# Shaping a nanobody against a Spo0A homolog

A tyrosine juts from a helix of our target, the stage 0 sporulation protein A homolog from Eubacteriales, and our starting nanobody meets it with both CDR1 and CDR2. Nearby, CDR3 pairs with a target strand.

Here is the target: MEDSKISVLIADDNKEFCSILNDYLLNQKDIVVTGIAKDGREALQLIQERKPDLVVLDIIMPHLDGLGVLEQLNTLDIEKIPRVIILVRV

And here is the starting nanobody: EVQLQASGGGLVQPGGSLRLSCAASGITQPPFFSSWYRQAPGKQREVVATIFESGRIRYQDSVEGRFTISRDMAKNTVYLQMNSLKPEDTAVYFCNALILSGFLEFYWGQGTQVTVSS

Here is the predicted structure of the unmutated complex.
């Protein structure tokens, strides 16, 4: 039953990485991926629409970067604020 | 700190073989997954093969059957065995890994050149 699973949104503009991470997450028990956002504006839209439990958020993205997303989350009037895991590229 | 070191590249004739290694240092747990990428001159970097922590493996269609990804958990090393090499396999090859180390961190190794030429 999907209701007991942790819902995850991926926010990253790298299509190949997103595909690999999505594949990894979908093979984990108790995880479902509710969306993949290619930039920060899409991430904010999907956070509001899909109400994920968790967002994997890349800091470096075009248009609105991950820091911009975090700032906007402070101003959103949403019932469910996701937990955020920051993705760092070294 | 985590470091990835890719090695094993070289010049080889078509049909030949090479084995690439990606040694990791500074890790305290196995990566969630490790991948080999390649980048040919003037092209975008592309994923070639991925090995997940479970042992499941995923290949790009163009290399499946010719390339084999594997790992040695004791040495923290990921390998790419490349057989039946073609000129179009010429590229700089990079390894990477997704590791939890305070943050969710995506580490890249330095590249190693593979050249397939007659």
């Amino acid at each position: 039953m999907e209701d007991s699973k942790i819902s995850v949104l991926i926010a990253d503009d790298n299509k190949e990485f997103c595909s690999i991470l999505n594949d990894y997450l979908l093979n984990q028990k108790d995880i479902v991926v509710t969306g993949i956002a290619k930039d920060g504006r899409e991430a904010l839209q999907l956070i509001q629409e899909r109400k994920p439990d968790l967002v994997v958020l890349d800091i470096i993205m075009p248009h609105l970067d991950g820091l911009g997303v975090l700032e906007q989350l402070n101003t959103l009037d949403i019932e469910k604020i996701p937990r955020v895991i920051i993705l760092v590229r070294v | 700190e985590v470091q990835l070191q890719a090695s094993g590249g070289g010049l080889v004739q078509p049909g030949g073989s090479l084995r690439l290694s990606c040694a990791a240092s500074g890790i305290t747990q196995p990566p969630f997954f490790s991948s080999w990428y390649r980048q040919a001159p003037g092209k975008q970097r592309e994923v070639v093969a991925t090995i997940f922590e479970s042992g499941r493996i995923r290949y790009q269609d163009s290399v499946e059957g010719r390339f084999t990804i594997s790992r040695d958990m004791a040495k923290n090393t990921v390998y790419l065995q490349m057989n039946s090499l073609k000129p179009e396999d010429t590229a700089v090859y990079f390894c990477n890994a997704l590791i939890l180390s305070g943050f969710l961190e995506f580490y890249w190794g330095q590249g190693t050149q593979v050249t397939v030429s007659s």

The structures and binding effects we discuss, however plausible, are computed rather than measured. Every mutation is made in the binder, on the best design so far, which we call the current lead.

## 1. F32→E

Relative to the starting design, F32→E is likely very detrimental to binding. This CDR1 phenylalanine rests against that tyrosine, the target's Y24. With glutamate, no reliable complex emerges, perhaps because a charge is poorly suited to covering an aromatic ring.

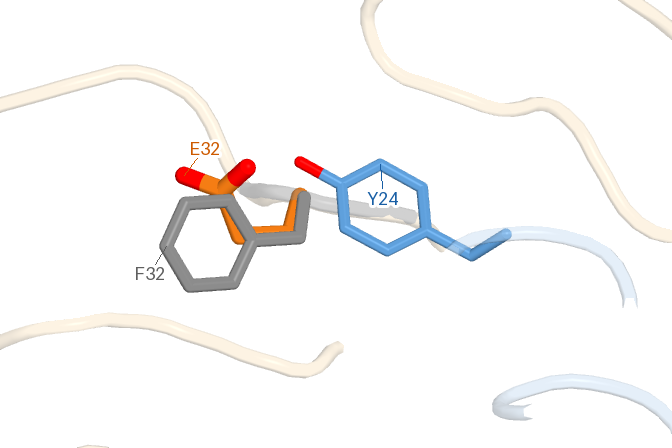
F32→E beside target Y24, with the old side chain gray, the new one orange and the target blue. Here and below, any dashes link polar atoms that lie close in one sampled model; only those that persist from model to model count as bonds in the text.

## 2. F103→I

Within CDR3, F103→I decreases predicted affinity. Phenylalanine lies against target I86 and V88, whereas isoleucine finds no lasting contact. Despite small gains elsewhere, binder L98 leaves target F17 and binder L104 loses its backbone hydrogen bonds to the strand. The ring may steady that pairing.

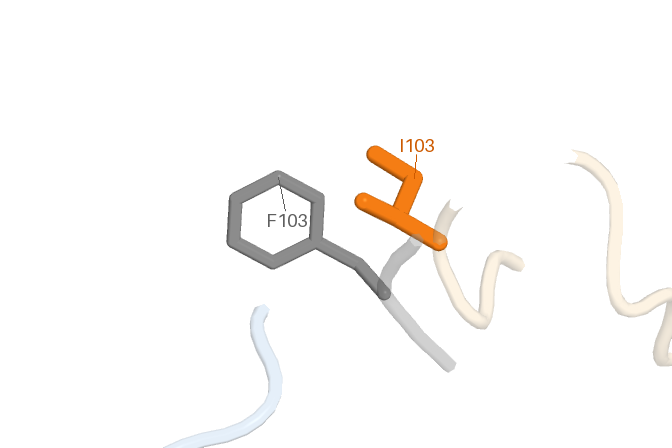
F103→I, with no target residue near enough to draw.

## 3. R56→H

The R56→H variant is predicted to be a much weaker binder than the current lead. This CDR2 arginine forms a salt bridge with target D23. Histidine, shorter and mostly uncharged, probably cannot replace it, and the binder's placement becomes uncertain.

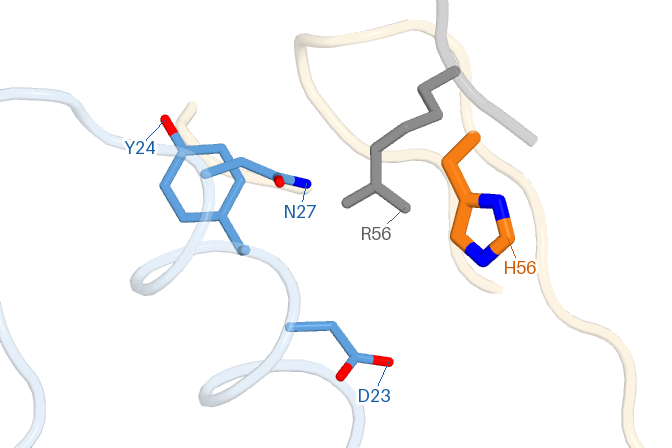
R56→H near target D23, Y24 and N27.

## 4. F52→Y

For F52→Y, predicted binding moves sharply downward. This CDR2 ring nestles against target I20, D23 and Y24. Tyrosine adds only a hydroxyl, yet no convincing docking remains, suggesting little room for extra bulk or polarity.

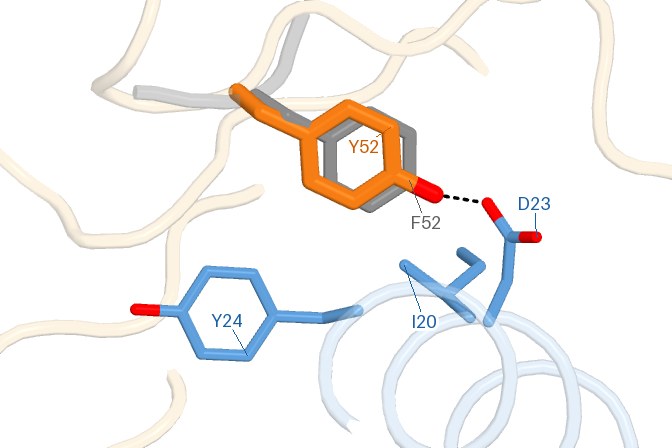
F52→Y among target I20, D23 and Y24.

## 5. L104→F

With the current lead as baseline, L104→F greatly lowers predicted affinity. This CDR3 leucine touches target I85 and L87 while its backbone hydrogen-bonds to I86 and V88. The variant has no dependable binding mode; a larger ring may push the paired strands apart.

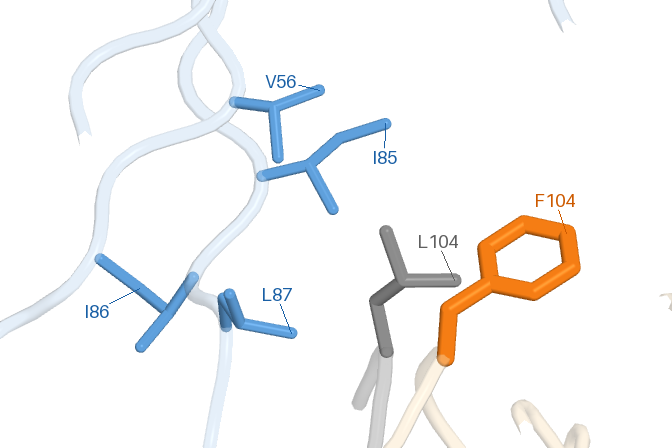
L104→F beside target V56, I85, I86 and L87.

## 6. F52→M

F52→M is expected to be highly detrimental to binding. Methionine keeps the position hydrophobic, but the complex is no longer well defined. A flexible chain presumably cannot reproduce the flat face that phenylalanine offers target I20 and Y24.

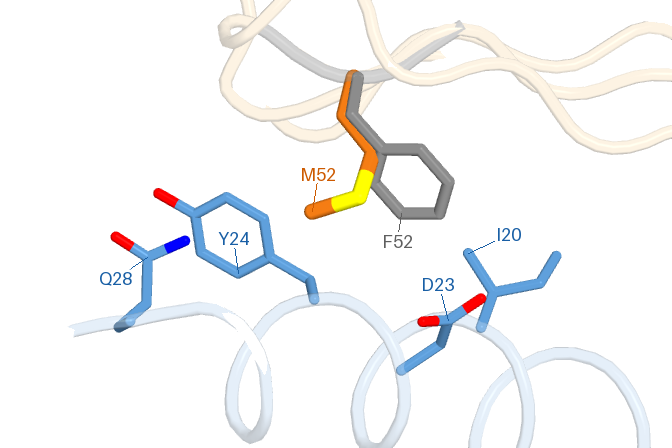
F52→M near target I20, D23, Y24 and Q28.

## 7. F32→L

Within CDR1, F32→L increases predicted affinity. Leucine keeps the contact with target Y24, and binder R58 gains one with target I20. Taken with the glutamate result, this suggests the position needs a nonpolar group but no ring. This variant becomes the current lead.

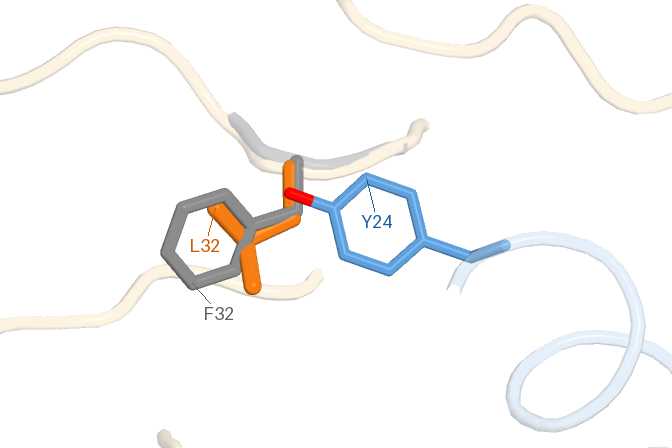
F32→L beside target Y24.

## 8. L98→F

Built from the new lead, L98→F is the weaker binder in prediction. This CDR3 leucine touches target F17, and phenylalanine also reaches L21 and L87. Those added contacts do not explain the loss, though crowding is possible.

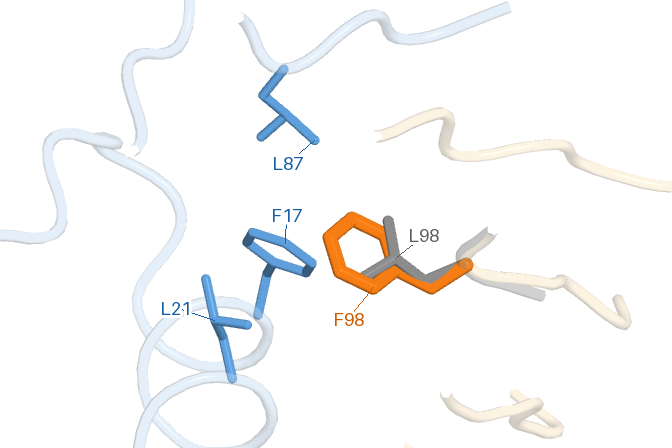
L98→F among target F17, L21 and L87.

## 9. F106→L

For F106→L, predicted binding moves sharply upward. Both residues, in CDR3, lie against target F17 and R89 and make backbone hydrogen bonds to V88 and V90. The unchanged contacts leave the gain unexplained; perhaps leucine fits more easily between helix and strand. We carry it forward alongside L32.

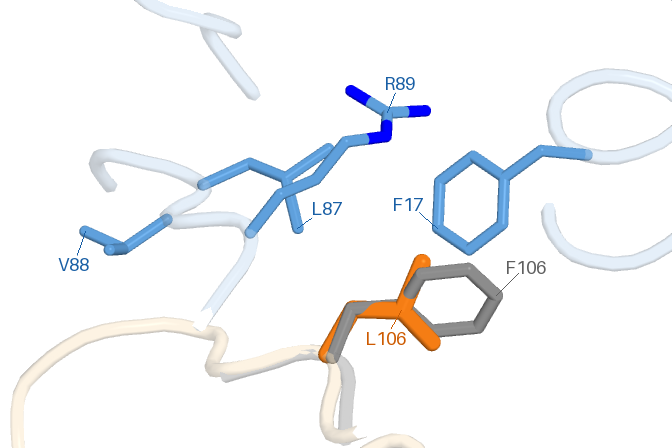
F106→L among target F17, L87, V88 and R89.

## 10. T50→S

Against this new baseline, T50→S greatly lowers predicted affinity. The CDR2 threonine only grazes target I20, and serine has no persistent contact. So faint a contact hardly accounts for the drop; the lost methyl group may also support neighboring binder side chains.

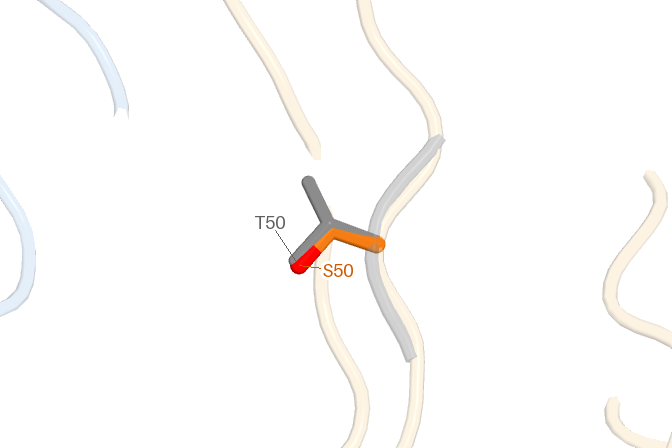
T50→S, with no target residue close enough to show.

## 11. Y107→H

Relative to the current lead, Y107→H is likely neutral for binding. Either ring at this CDR3 position leans on target V90, which may be why the swap is tolerated. Binder E105 gains contact with target V88 without evident benefit, and we keep tyrosine.

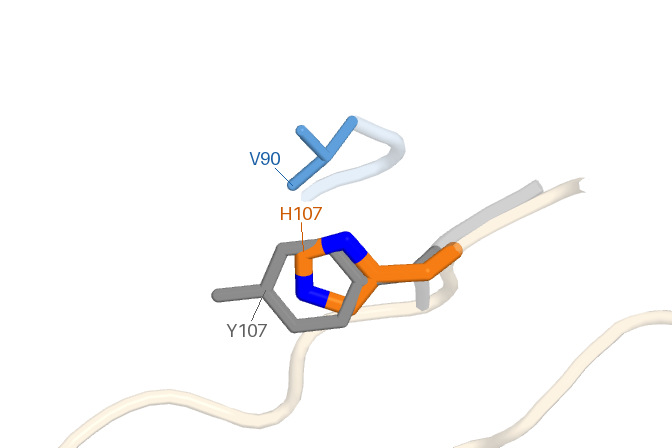
Y107→H beside target V90.

## 12. R58→E

Within CDR2, R58→E decreases predicted affinity. Arginine hydrogen-bonds to target S19, touches I20 and forms a salt bridge with D23. Glutamate gives up those interactions and puts a negative charge near that aspartate, where repulsion is likely.

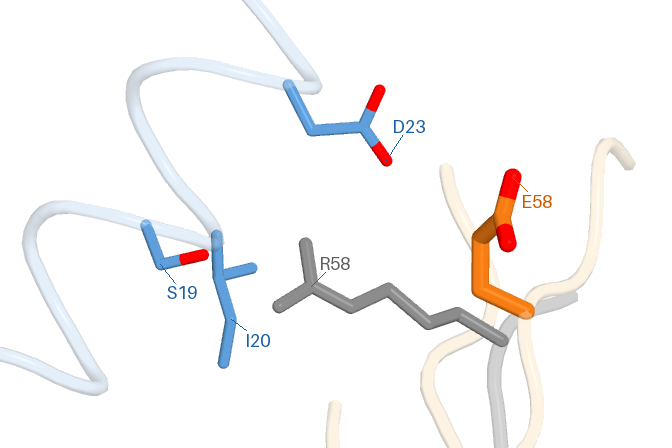
R58→E near target S19, I20 and D23.

## 13. F52→R

The F52→R variant is modelled as far weaker than the current lead, with no trustworthy arrangement on the target. Although target D23 is close, the original ring also covers I20 and Y24, where burying a charge is probably costly.

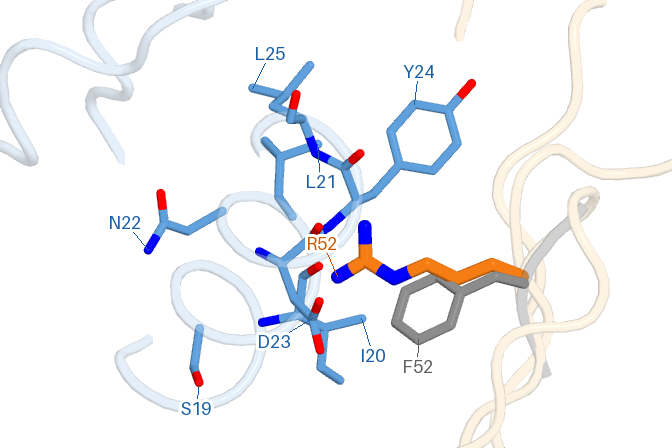
F52→R along the target helix, including I20, D23 and Y24.

## 14. L32→Y

For L32→Y, the predicted direction of binding is downward. Tyrosine still touches target Y24, and binder E105 gains contact with target V90, so the contacts offer no clear cause. Leucine now outperforms both aromatics here, suggesting a preference for a compact hydrophobe.

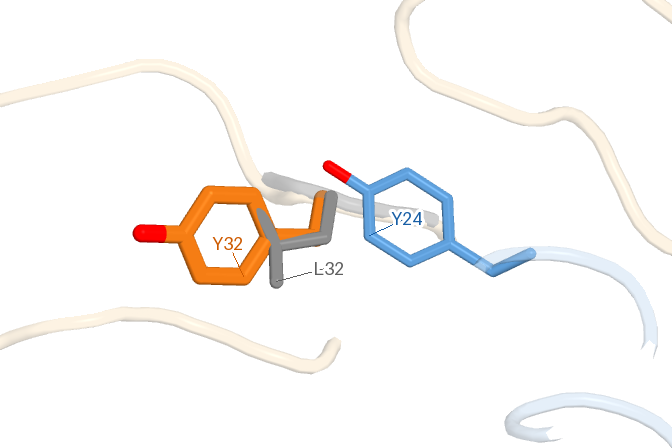
L32→Y beside target Y24.

## 15. S35→D

Compared with the current lead, S35→D steeply lowers predicted affinity. This small CDR1 serine just brushes target I20. Aspartate leaves the docking unresolved, plausibly because it brings a charge against a hydrophobic surface.

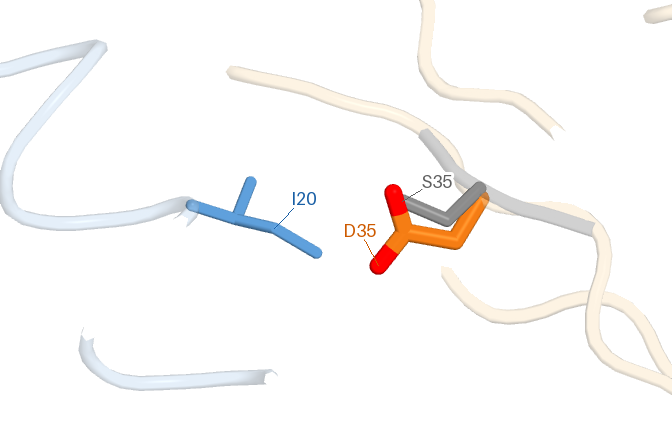
S35→D near target I20.

## 16. R58→F

R58→F is likely very harmful to binding, and yields no credible complex. Phenylalanine might cover target I20, but cannot supply arginine's hydrogen bonds to S19 or salt bridge with D23. Both replacements here point to the value of those polar interactions.

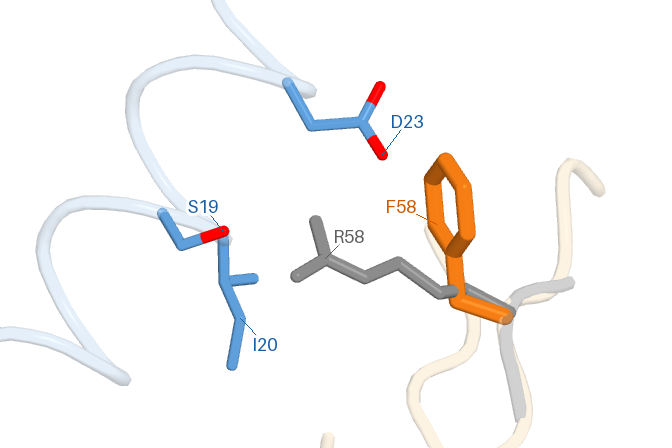
R58→F near target S19, I20 and D23.

## 17. Y107→N

Within CDR3, Y107→N leaves predicted affinity about the same. Asparagine only skims target V90, while binder E105 picks up contact there. A ring therefore seems dispensable, though the current lead keeps its tyrosine.

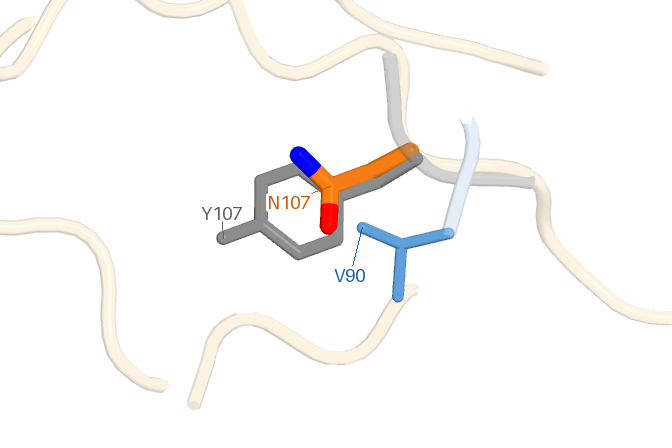
Y107→N beside target V90.

## What this target wants

Our best design combines F32→L and F106→L. It is predicted to bind far better than the start, with a confidently modelled interface.

Its sequence is: EVQLQASGGGLVQPGGSLRLSCAASGITQPPLFSSWYRQAPGKQREVVATIFESGRIRYQDSVEGRFTISRDMAKNTVYLQMNSLKPEDTAVYFCNALILSGFLELYWGQGTQVTVSS

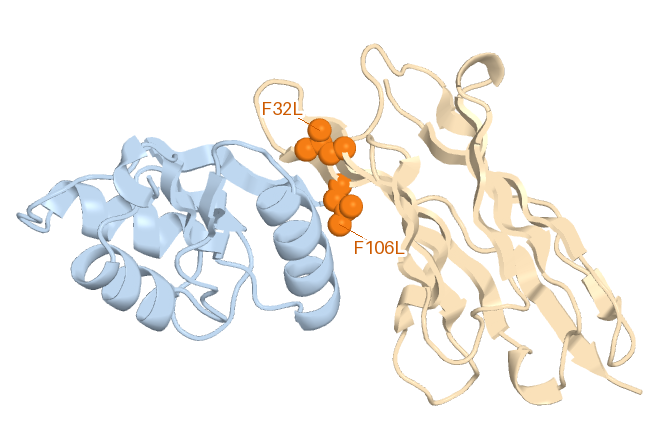
The final complex, with the target pale blue, the binder pale orange, and the mutated side chains L32 and L106 as orange spheres.

Along the target helix, the predictions favor a hydrophobic center with polar edges. Binder F52 covers target I20 and Y24 and outperforms every replacement tried, while leucine suits binder position 32. Binder R56 and R58 supply positive charge for target D23. Binder F33, V47 and E53 also contact the helix, but remain untested.

Along the target strand, the predictions favor backbone pairing through binder L104 and L106, with phenylalanine at 103 and leucine at 98 nearby. Binder position 107 is tolerant.

They disfavor aromatic rings at binder positions 32, 98, 104 and 106, acids at 32, 35 and 58, and giving up either arginine. They also favor keeping binder S35 and T50, where even a lightly contacting side chain can be costly to change.